Designing a nanobody against CsgC

The target is the curli assembly protein CsgC from Paracoccaceae.

Target sequence: MPSCAKLGTGVLAGLIAGTVACADDSPVSTIELTRLDGALRIEGFVSGGTGEATARLEIQHSGSGGNMTTRQARTLMLQQGARFSVASTQINFDTTSTLAVDLVVEAADGIVAHSQTRITREAD

Starting nanobody, numbered sequentially along the chain: QVQLVESGGGLVQVGGSLRLSCVVSGSIVGPNVMGWYRQAPGKRREMVADITSTGYTAYAGSVKGRFTISRDNAKKTSYLQMNNVKPEDTGVYYCRLLHNGVYWGQGTQVTVSS

The two are predicted to dock like this:
Amino acid sequence: MPSCAKLGTGVLAGLIAGTVACADDSPVSTIELTRLDGALRIEGFVSGGTGEATARLEIQHSGSGGNMTTRQARTLMLQQGARFSVASTQINFDTTSTLAVDLVVEAADGIVAHSQTRITREAD
Amino acid sequence: QVQLVESGGGLVQVGGSLRLSCVVSGSIVGPNVMGWYRQAPGKRREMVADITSTGYTAYAGSVKGRFTISRDNAKKTSYLQMNNVKPEDTGVYYCRLLHNGVYWGQGTQVTVSS
Repeated sequence: MPSCAKLGTGVLAGLIAGTVACADDSPVSTIELTRLDGALRIEGFVSGGTGEATARLEIQHSGSGGNMTTRQARTLMLQQGARFSVASTQINFDTTSTLAVDLVVEAADGIVAHSQTRITREAD
Repeated sequence: QVQLVESGGGLVQVGGSLRLSCVVSGSIVGPNVMGWYRQAPGKRREMVADITSTGYTAYAGSVKGRFTISRDNAKKTSYLQMNNVKPEDTGVYYCRLLHNGVYWGQGTQVTVSS
């Protein structure tokens, strides 16, 4: 890929053929969970990268009230140094609840970031 | 040290089928994306299909409905089932892993002949 080629020859003294040092211009996705009284706030973020991408957040939640799947998506113009919120939601959450959250960032060249987190009953 | 090894490439007739496999050696704990990309002579490498460790799939429009990506997490293997192949599917197919960076396999040649 072009990013790897930029680091392999003319950028820095000491890098010679056979060394692979890729500049990481890929975006980073993050899932943040905040425990509230009887609830859980779920936030997705994307930072870094460049160009157009779609971030998709899927929440699978189960508890005494049954199972629920929520999907949210946001198209972003990614920029180095910027952080974007993809989604912010709050769900009821107690000791019987389980959670699976997936965050996928998709650009024209394929999936460029993926994060997940899980909470199982009785915490881990 | 992560390494990717493709297999299953070869000659296939138009309208036929071929299955590619990619095995990852080394540790890949946590979220990751396995995928297949291809490059025809004189063209840029393009995405064919991606699959996340949780099963989310994405496909290039040109292969949707004909190709299916799948994975076996226990074997750290992804599969690309290529059905109803066309001449434009000819190229070198590379396995890709997104996991704390991007890793590529060596590529396997697929040639579609009439």

All structures and effects here are computed predictions, and none has been confirmed by experiment.

Q: The nanobody's Thr52, in CDR2, rests against the target's His114. What does p.Thr52Tyr do?

A: Predicted affinity decreases sharply, and no reliable pose emerges. An aromatic ring probably needs more room than this spot offers. The starting design remains the reference.

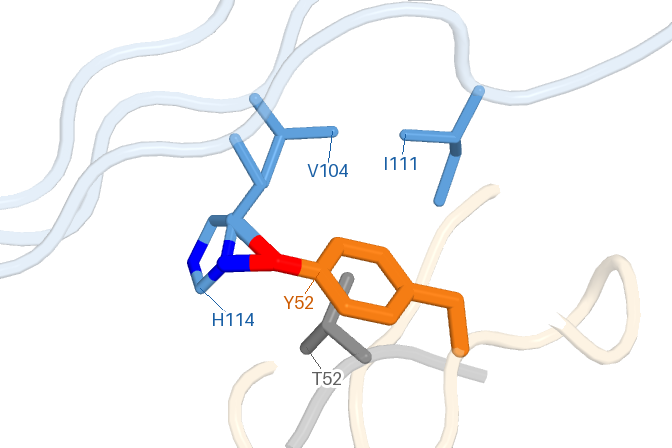
Position 52 with p.Thr52Tyr near Val104, Ile111 and His114, with the old side chain gray, the new orange and target residues blue. The close-ups each come from a single predicted structure, whose polar contacts are dashed; the description keeps to bonds found in a majority of the models.

Q: Pro31 in CDR1 lies against target residues His114 to Gln116, Ser53 in CDR2 grazes His114 and Gln116, and Leu98 in CDR3 meets target Val112. What about p.Pro31Thr, p.Ser53Asp and p.Leu98Ala?

A: This candidate is expected to hurt badly. It has no convincing placement; alanine may sacrifice hydrophobic packing, but the three effects cannot be separated.

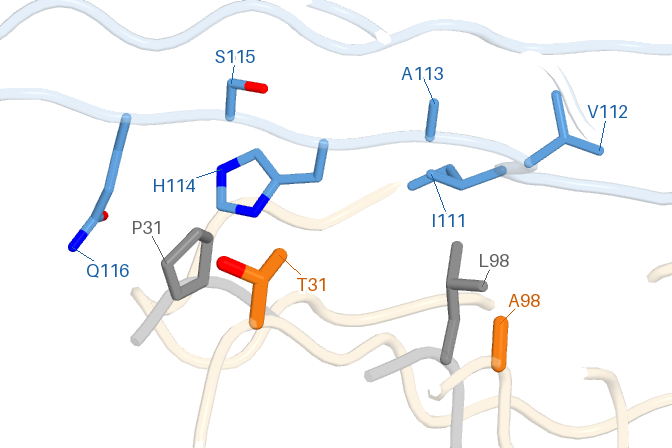
The replacements p.Pro31Thr and p.Leu98Ala beside target residues Ile111 to Gln116.

Q: Tyr56 in CDR2 hydrogen-bonds to target Arg56 and Glu106 and contacts Arg56, Val104 and Ile111. Arg96 in CDR3 bonds to the target's Ile111 backbone. Suppose p.Tyr56Asp and p.Arg96Gly join p.Thr52Tyr?

A: Predicted affinity decreases steeply, with the pose unresolved. Tyr52 is already costly alone, so we learn little about its companions.

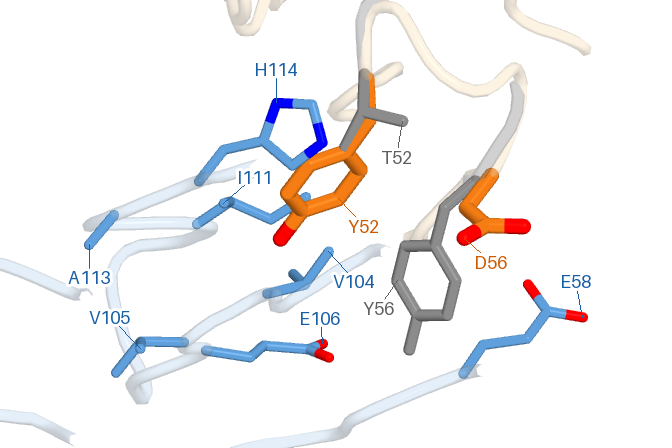
The replacements p.Thr52Tyr and p.Tyr56Asp on the reference pose, near target Val104, Glu106 and His114.

Q: Val33 in CDR1 touches target Ile111 and His114, Thr54 in CDR2 bonds to target Asp102, and Arg96 holds the Ile111 backbone. How do p.Val33Phe, p.Thr54Ser and p.Arg96Asn fare?

A: They are expected to hurt greatly. The nanobody docks differently: Phe33 meets target Thr54, Arg56, Val104 and Glu106, Ser54 bonds to Glu106, and Asn96 has no lasting contact. Added bulk and lost reach may both disfavor the original arrangement.

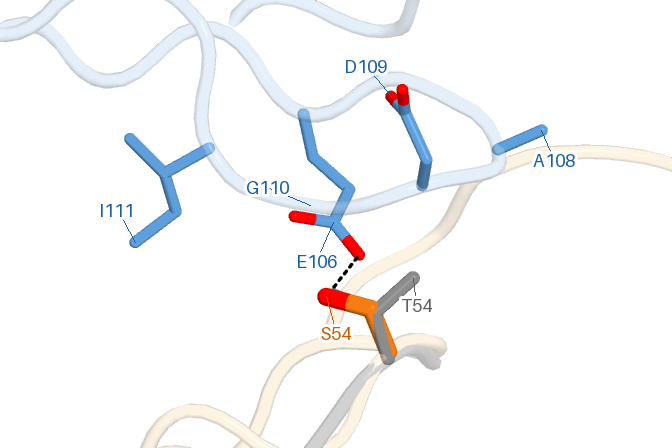
The replacement p.Thr54Ser, old binder overlaid on the new pose, near target Glu106 and Ala108 to Ile111.

Q: What if p.Thr52Ser, p.Thr54Leu and p.Tyr56Leu alter the CDR2 residues facing target His114, Asp102 and Glu106, respectively?

A: A large decrease in affinity is predicted, without a dependable pose. Neither leucine side chain can hydrogen-bond to the target's acids, which may contribute.

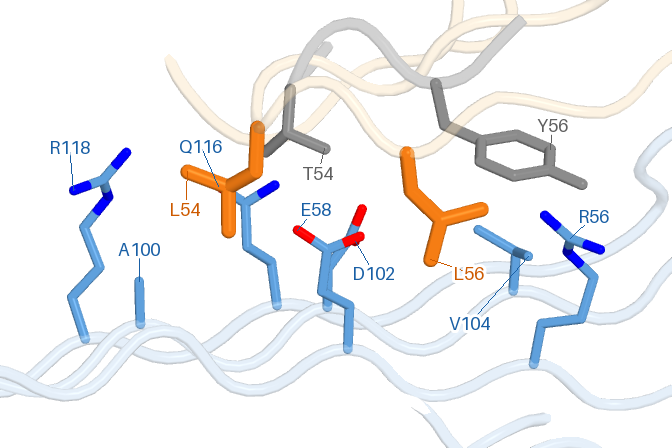
The replacements p.Thr54Leu and p.Tyr56Leu near target Arg56, Asp102 and Val104.

Q: Ser53 skims target His114 and Gln116, Thr54 bonds to Asp102, and Thr57, also in CDR2, makes no regular contact. What follows from p.Ser53Asn, p.Thr54Ser and p.Thr57Ile?

A: Predicted affinity increases, and this candidate becomes the reference. Asn53 hydrogen-bonds to target His114 and Gln116, Ser54 keeps the Asp102 bond, and Ile57 stays clear. The nanobody's Tyr56 and Leu98 gain packing against Glu106 and Ile111, respectively. The longer reach of asparagine plausibly helps, though no replacement is tested alone.

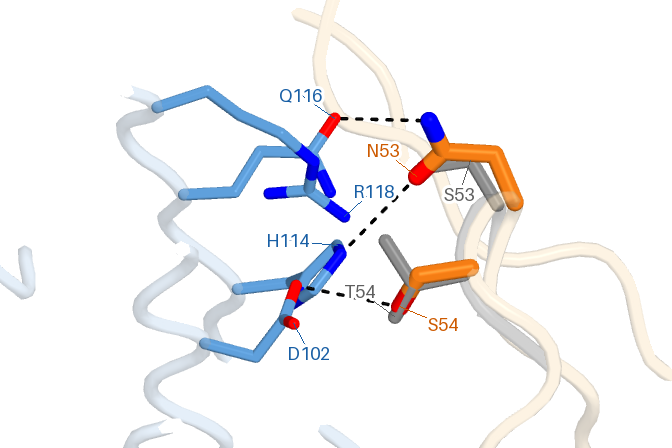
The replacements p.Ser53Asn and p.Thr54Ser near target Asp102, His114 and Gln116.

Q: Leu98 now sits against target Ile111, Val112 and Ala113. How does p.Leu98Phe compare?

A: It is expected to hurt severely, leaving no trustworthy pose. Both side chains are hydrophobic, so the larger, rigid ring probably fits this patch poorly.

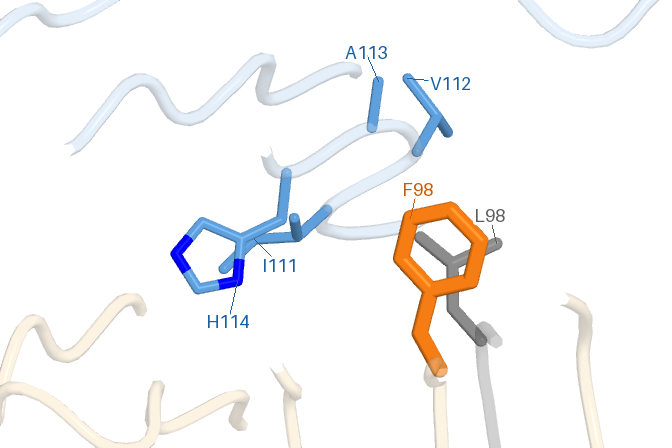
The replacement p.Leu98Phe beside target residues Ile111 to His114.

Q: Pro31 still covers target His114, Ser115 and Gln116. What happens with p.Pro31Asn?

A: Predicted affinity decreases a great deal. Asn31 touches His114 and bonds to its backbone and side chain, but leaves Ser115 and Gln116. New hydrogen bonds need not repay the cost of taking polar groups out of water.

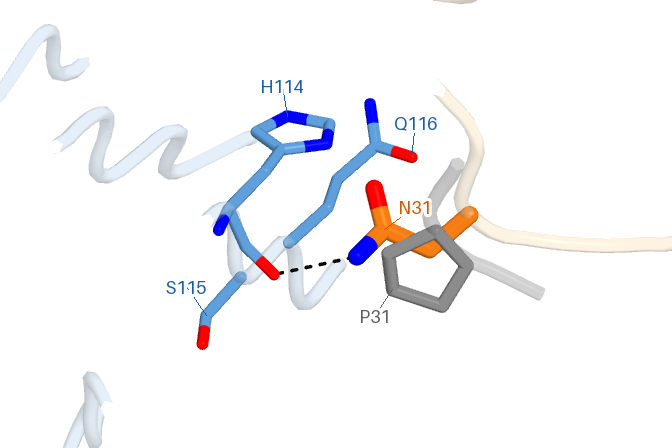
The replacement p.Pro31Asn beside target His114, Ser115 and Gln116.

Q: Take Pro31, at target His114 to Gln116, Leu98, at Ile111 to Ala113, and CDR3's Gly101, with no stable contact. What do p.Pro31Lys, p.Leu98Ile and p.Gly101Trp bring?

A: They bring a large decrease in predicted affinity. The pose shifts: Lys31 bonds to the target's His114 backbone, Ile98 makes only glancing contacts, and Trp101 and its neighbors engage target Ala21 to Asp24. Meanwhile, the nanobody's Val33 loses His114 and its Tyr56 loses target Arg56. The new patch apparently cannot compensate.

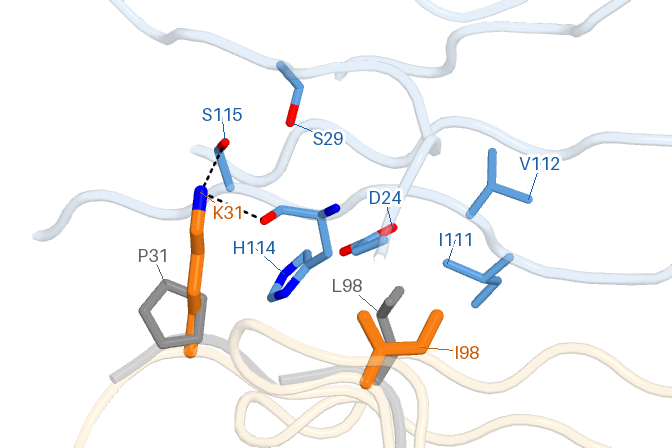
The replacements p.Pro31Lys and p.Leu98Ile, old binder overlaid on the new pose, near target Asp24, Ile111 and His114.

Q: With Thr52 against target His114, Leu98 against Ile111 to Ala113, and Gly101 free, what about p.Thr52Val, p.Leu98Ala and p.Gly101Asp?

A: The combination is expected to hurt considerably, and its placement is uncertain. Valine preserves threonine's shape but lacks its hydroxyl, while alanine removes packing surface; either could matter, as could the added charge.

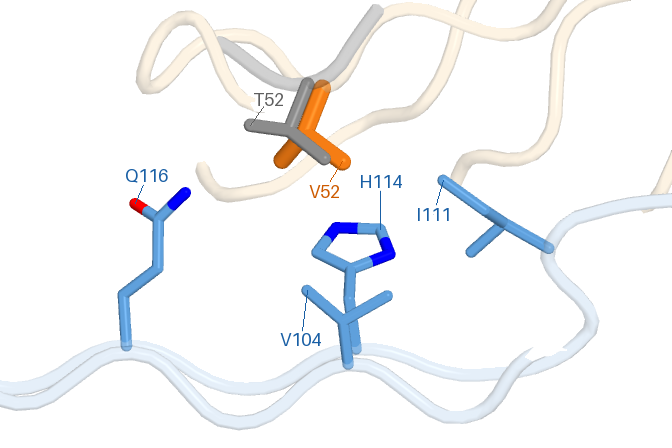
The replacement p.Thr52Val near target Val104, Ile111 and His114.

Q: Asn53 bonds to target His114 and Gln116, Pro31 touches that same strand, and Leu98 meets Ile111 to Ala113. How do p.Pro31Asn, p.Asn53Thr and p.Leu98Phe combine?

A: Predicted affinity decreases heavily, and no firm pose appears. Asn31 and Phe98 are each costly alone, which obscures the effect of Thr53.

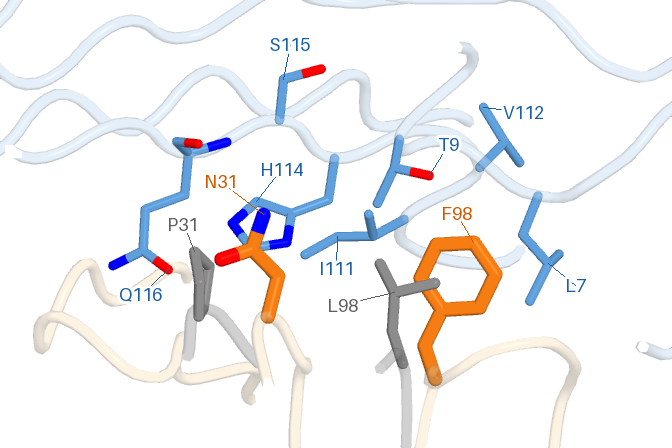
The replacements p.Pro31Asn and p.Leu98Phe near target Ile111, Val112 and His114.

Q: In CDR2, Asp50 touches target Ile111 and bonds to its backbone, Thr52 meets His114, and Ser54 bonds to Asp102. What comes of p.Asp50His, p.Thr52Gly and p.Ser54Ile?

A: The expected harm is large, with no credible docking. Two hydrogen bonds and a packing contact are put at risk together, so the cause is unresolved.

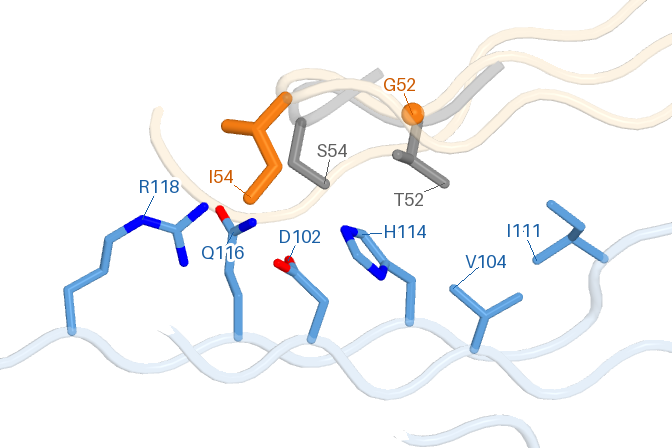
The replacements p.Thr52Gly and p.Ser54Ile on the reference pose, near target Asp102, Ile111 and His114.

Q: Pro31 and Val33 share target His114, Val33 also meets Ile111, and Ala58 in CDR2 brushes target Glu106. Consider p.Pro31His, p.Val33Ala and p.Ala58His: which way do they go?

A: Affinity is predicted to decrease markedly, and the pose is indeterminate. Alanine may leave a gap over Ile111, though either histidine could also be responsible.

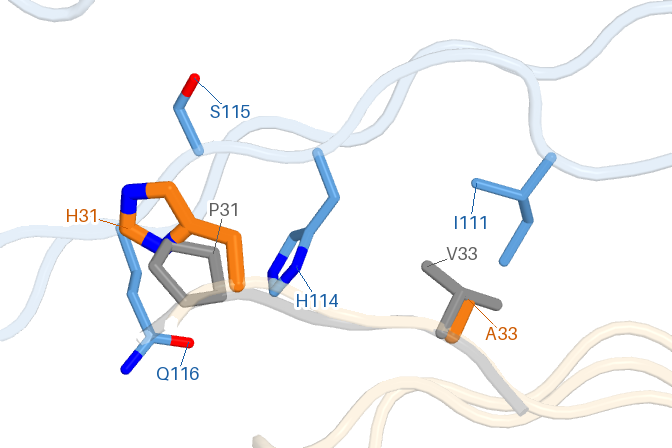
The replacements p.Pro31His and p.Val33Ala near target Ile111, His114 and Gln116.

Q: Thr52 still touches target His114, but its CDR2 neighbors have changed. What does p.Thr52Tyr do in this setting?

A: Once again it is expected to hurt badly and yields no reliable pose. The new neighbors seemingly make no room for the ring.

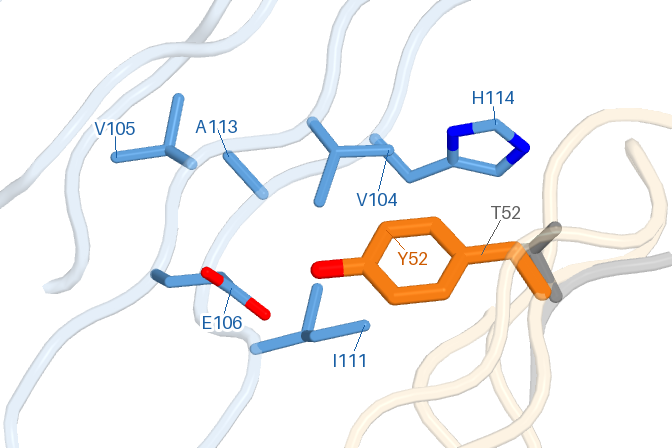
The replacement p.Thr52Tyr on the reference pose, near target Val104, Ile111 and His114.

Q: In CDR1, Gly30 grazes target Gln116, Pro31 spans His114 to Gln116, and Val33 contacts Ile111 and His114. What about p.Gly30Asn, p.Pro31Gly and p.Val33Leu?

A: Predicted affinity decreases sharply, with no settled placement. Changing both glycine and proline could reshape the loop, and leucine could crowd the interface.

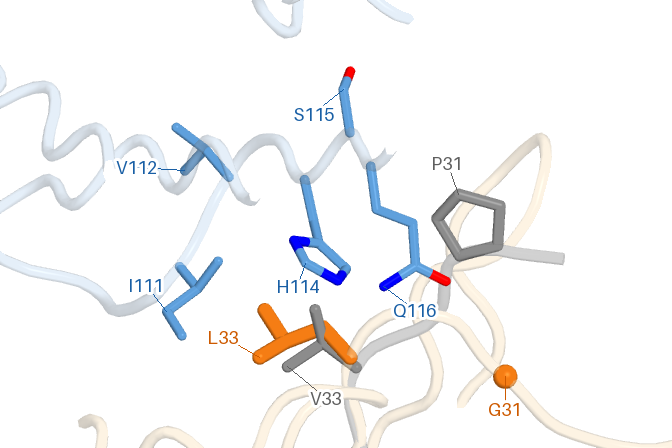
The replacements p.Pro31Gly and p.Val33Leu on the reference pose, near target Ile111, His114 and Gln116.

Q: Pro31 remains against target His114, Ser115 and Gln116. What does p.Pro31Leu do?

A: This replacement is expected to help, and it enters the reference. Leu31 has no persistent target contact, but the nanobody's Asn32 now touches His114 and bonds to its backbone and side chain. The loop probably rearranges to present Asn32. Removing proline is not enough, since Asn31 is costly; perhaps asparagine takes His114 for itself, whereas leucine leaves it to a better-placed neighbor.

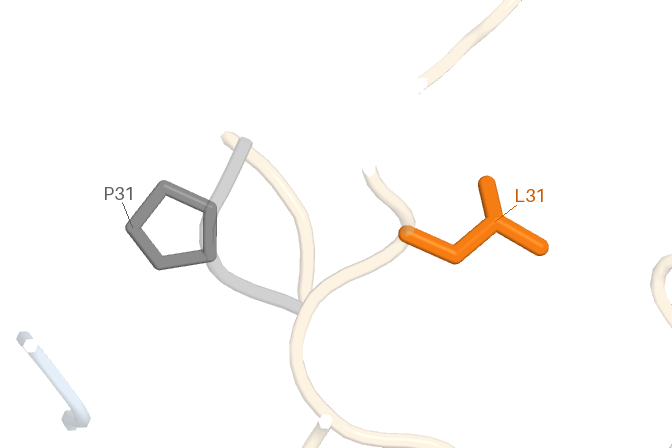
The replacement p.Pro31Leu, old binder overlaid on the new pose, with no target residue close enough to draw.

Q: Arg96 hydrogen-bonds to the target's Ile111 backbone. How does p.Arg96Ile fare?

A: Predicted affinity decreases greatly, and no convincing pose remains. Isoleucine has neither arginine's reach nor its hydrogen-bond donors, suggesting that this bond anchors the complex.

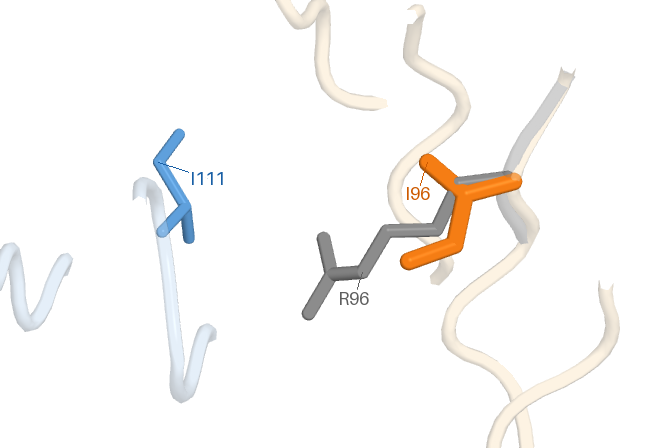
The replacement p.Arg96Ile on the reference pose, near target Ile111.

Q: Ser54 now bonds to target Asp102 and His114. What happens with p.Ser54Gln?

A: It is expected to hurt, though less than the other losses. The pose shifts, and Gln54 bonds to target Gln116 and Arg118 while touching Asp102 and Gln116. The nanobody's framework Tyr37 gains a bond to the target's Asp109 backbone. Glutamine is probably too long to reproduce serine's bonds.

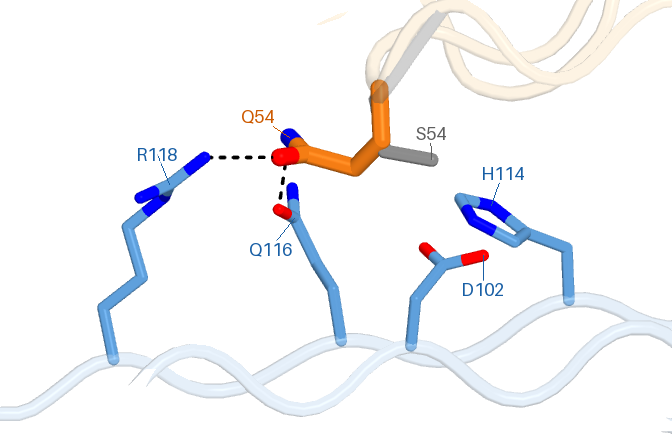
The replacement p.Ser54Gln near target Asp102, His114, Gln116 and Arg118.

The best design overall carries p.Pro31Leu, p.Ser53Asn, p.Thr54Ser and p.Thr57Ile. Its predicted affinity is far above that of the start, and its interface is modelled with confidence.

Final sequence: QVQLVESGGGLVQVGGSLRLSCVVSGSIVGLNVMGWYRQAPGKRREMVADITNSGYIAYAGSVKGRFTISRDNAKKTSYLQMNNVKPEDTGVYYCRLLHNGVYWGQGTQVTVSS

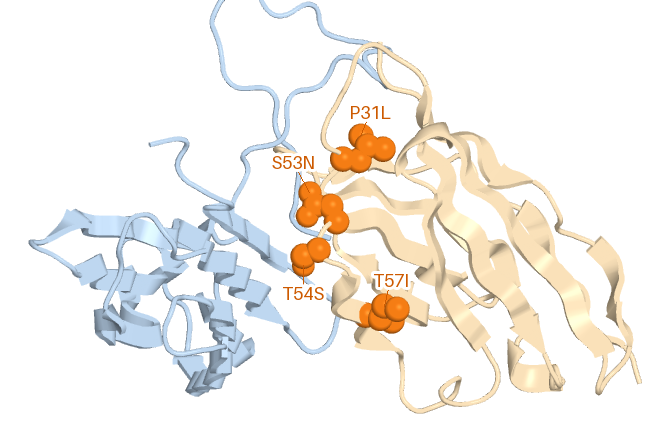
The final complex, with the target pale blue, the nanobody pale orange and the changed side chains as orange spheres.

What does CsgC want from a binder? The predictions favor a close fit along target residues Gly110 to Gln116. The nanobody's Asp50 and Arg96 supply charged groups that hydrogen-bond to the Ile111 backbone, while its Val33 and Leu98 give modestly sized hydrophobic cover to Ile111 and Val112, and framework Met47 rests on Gly110. Around target Asp102, His114 and Gln116, compact polar side chains are favored: the nanobody's Asn32, Thr52, Asn53 and Ser54, with Leu31 standing aside. Its Tyr56 offers a ring to target Arg56 and Val104 and a hydroxyl to Glu106.

The predictions argue against tyrosine at nanobody position 52, phenylalanine at 98, asparagine at 31, isoleucine at 96 and, less strongly, glutamine at 54. Other replacements appear only in groups, so their individual effects remain open.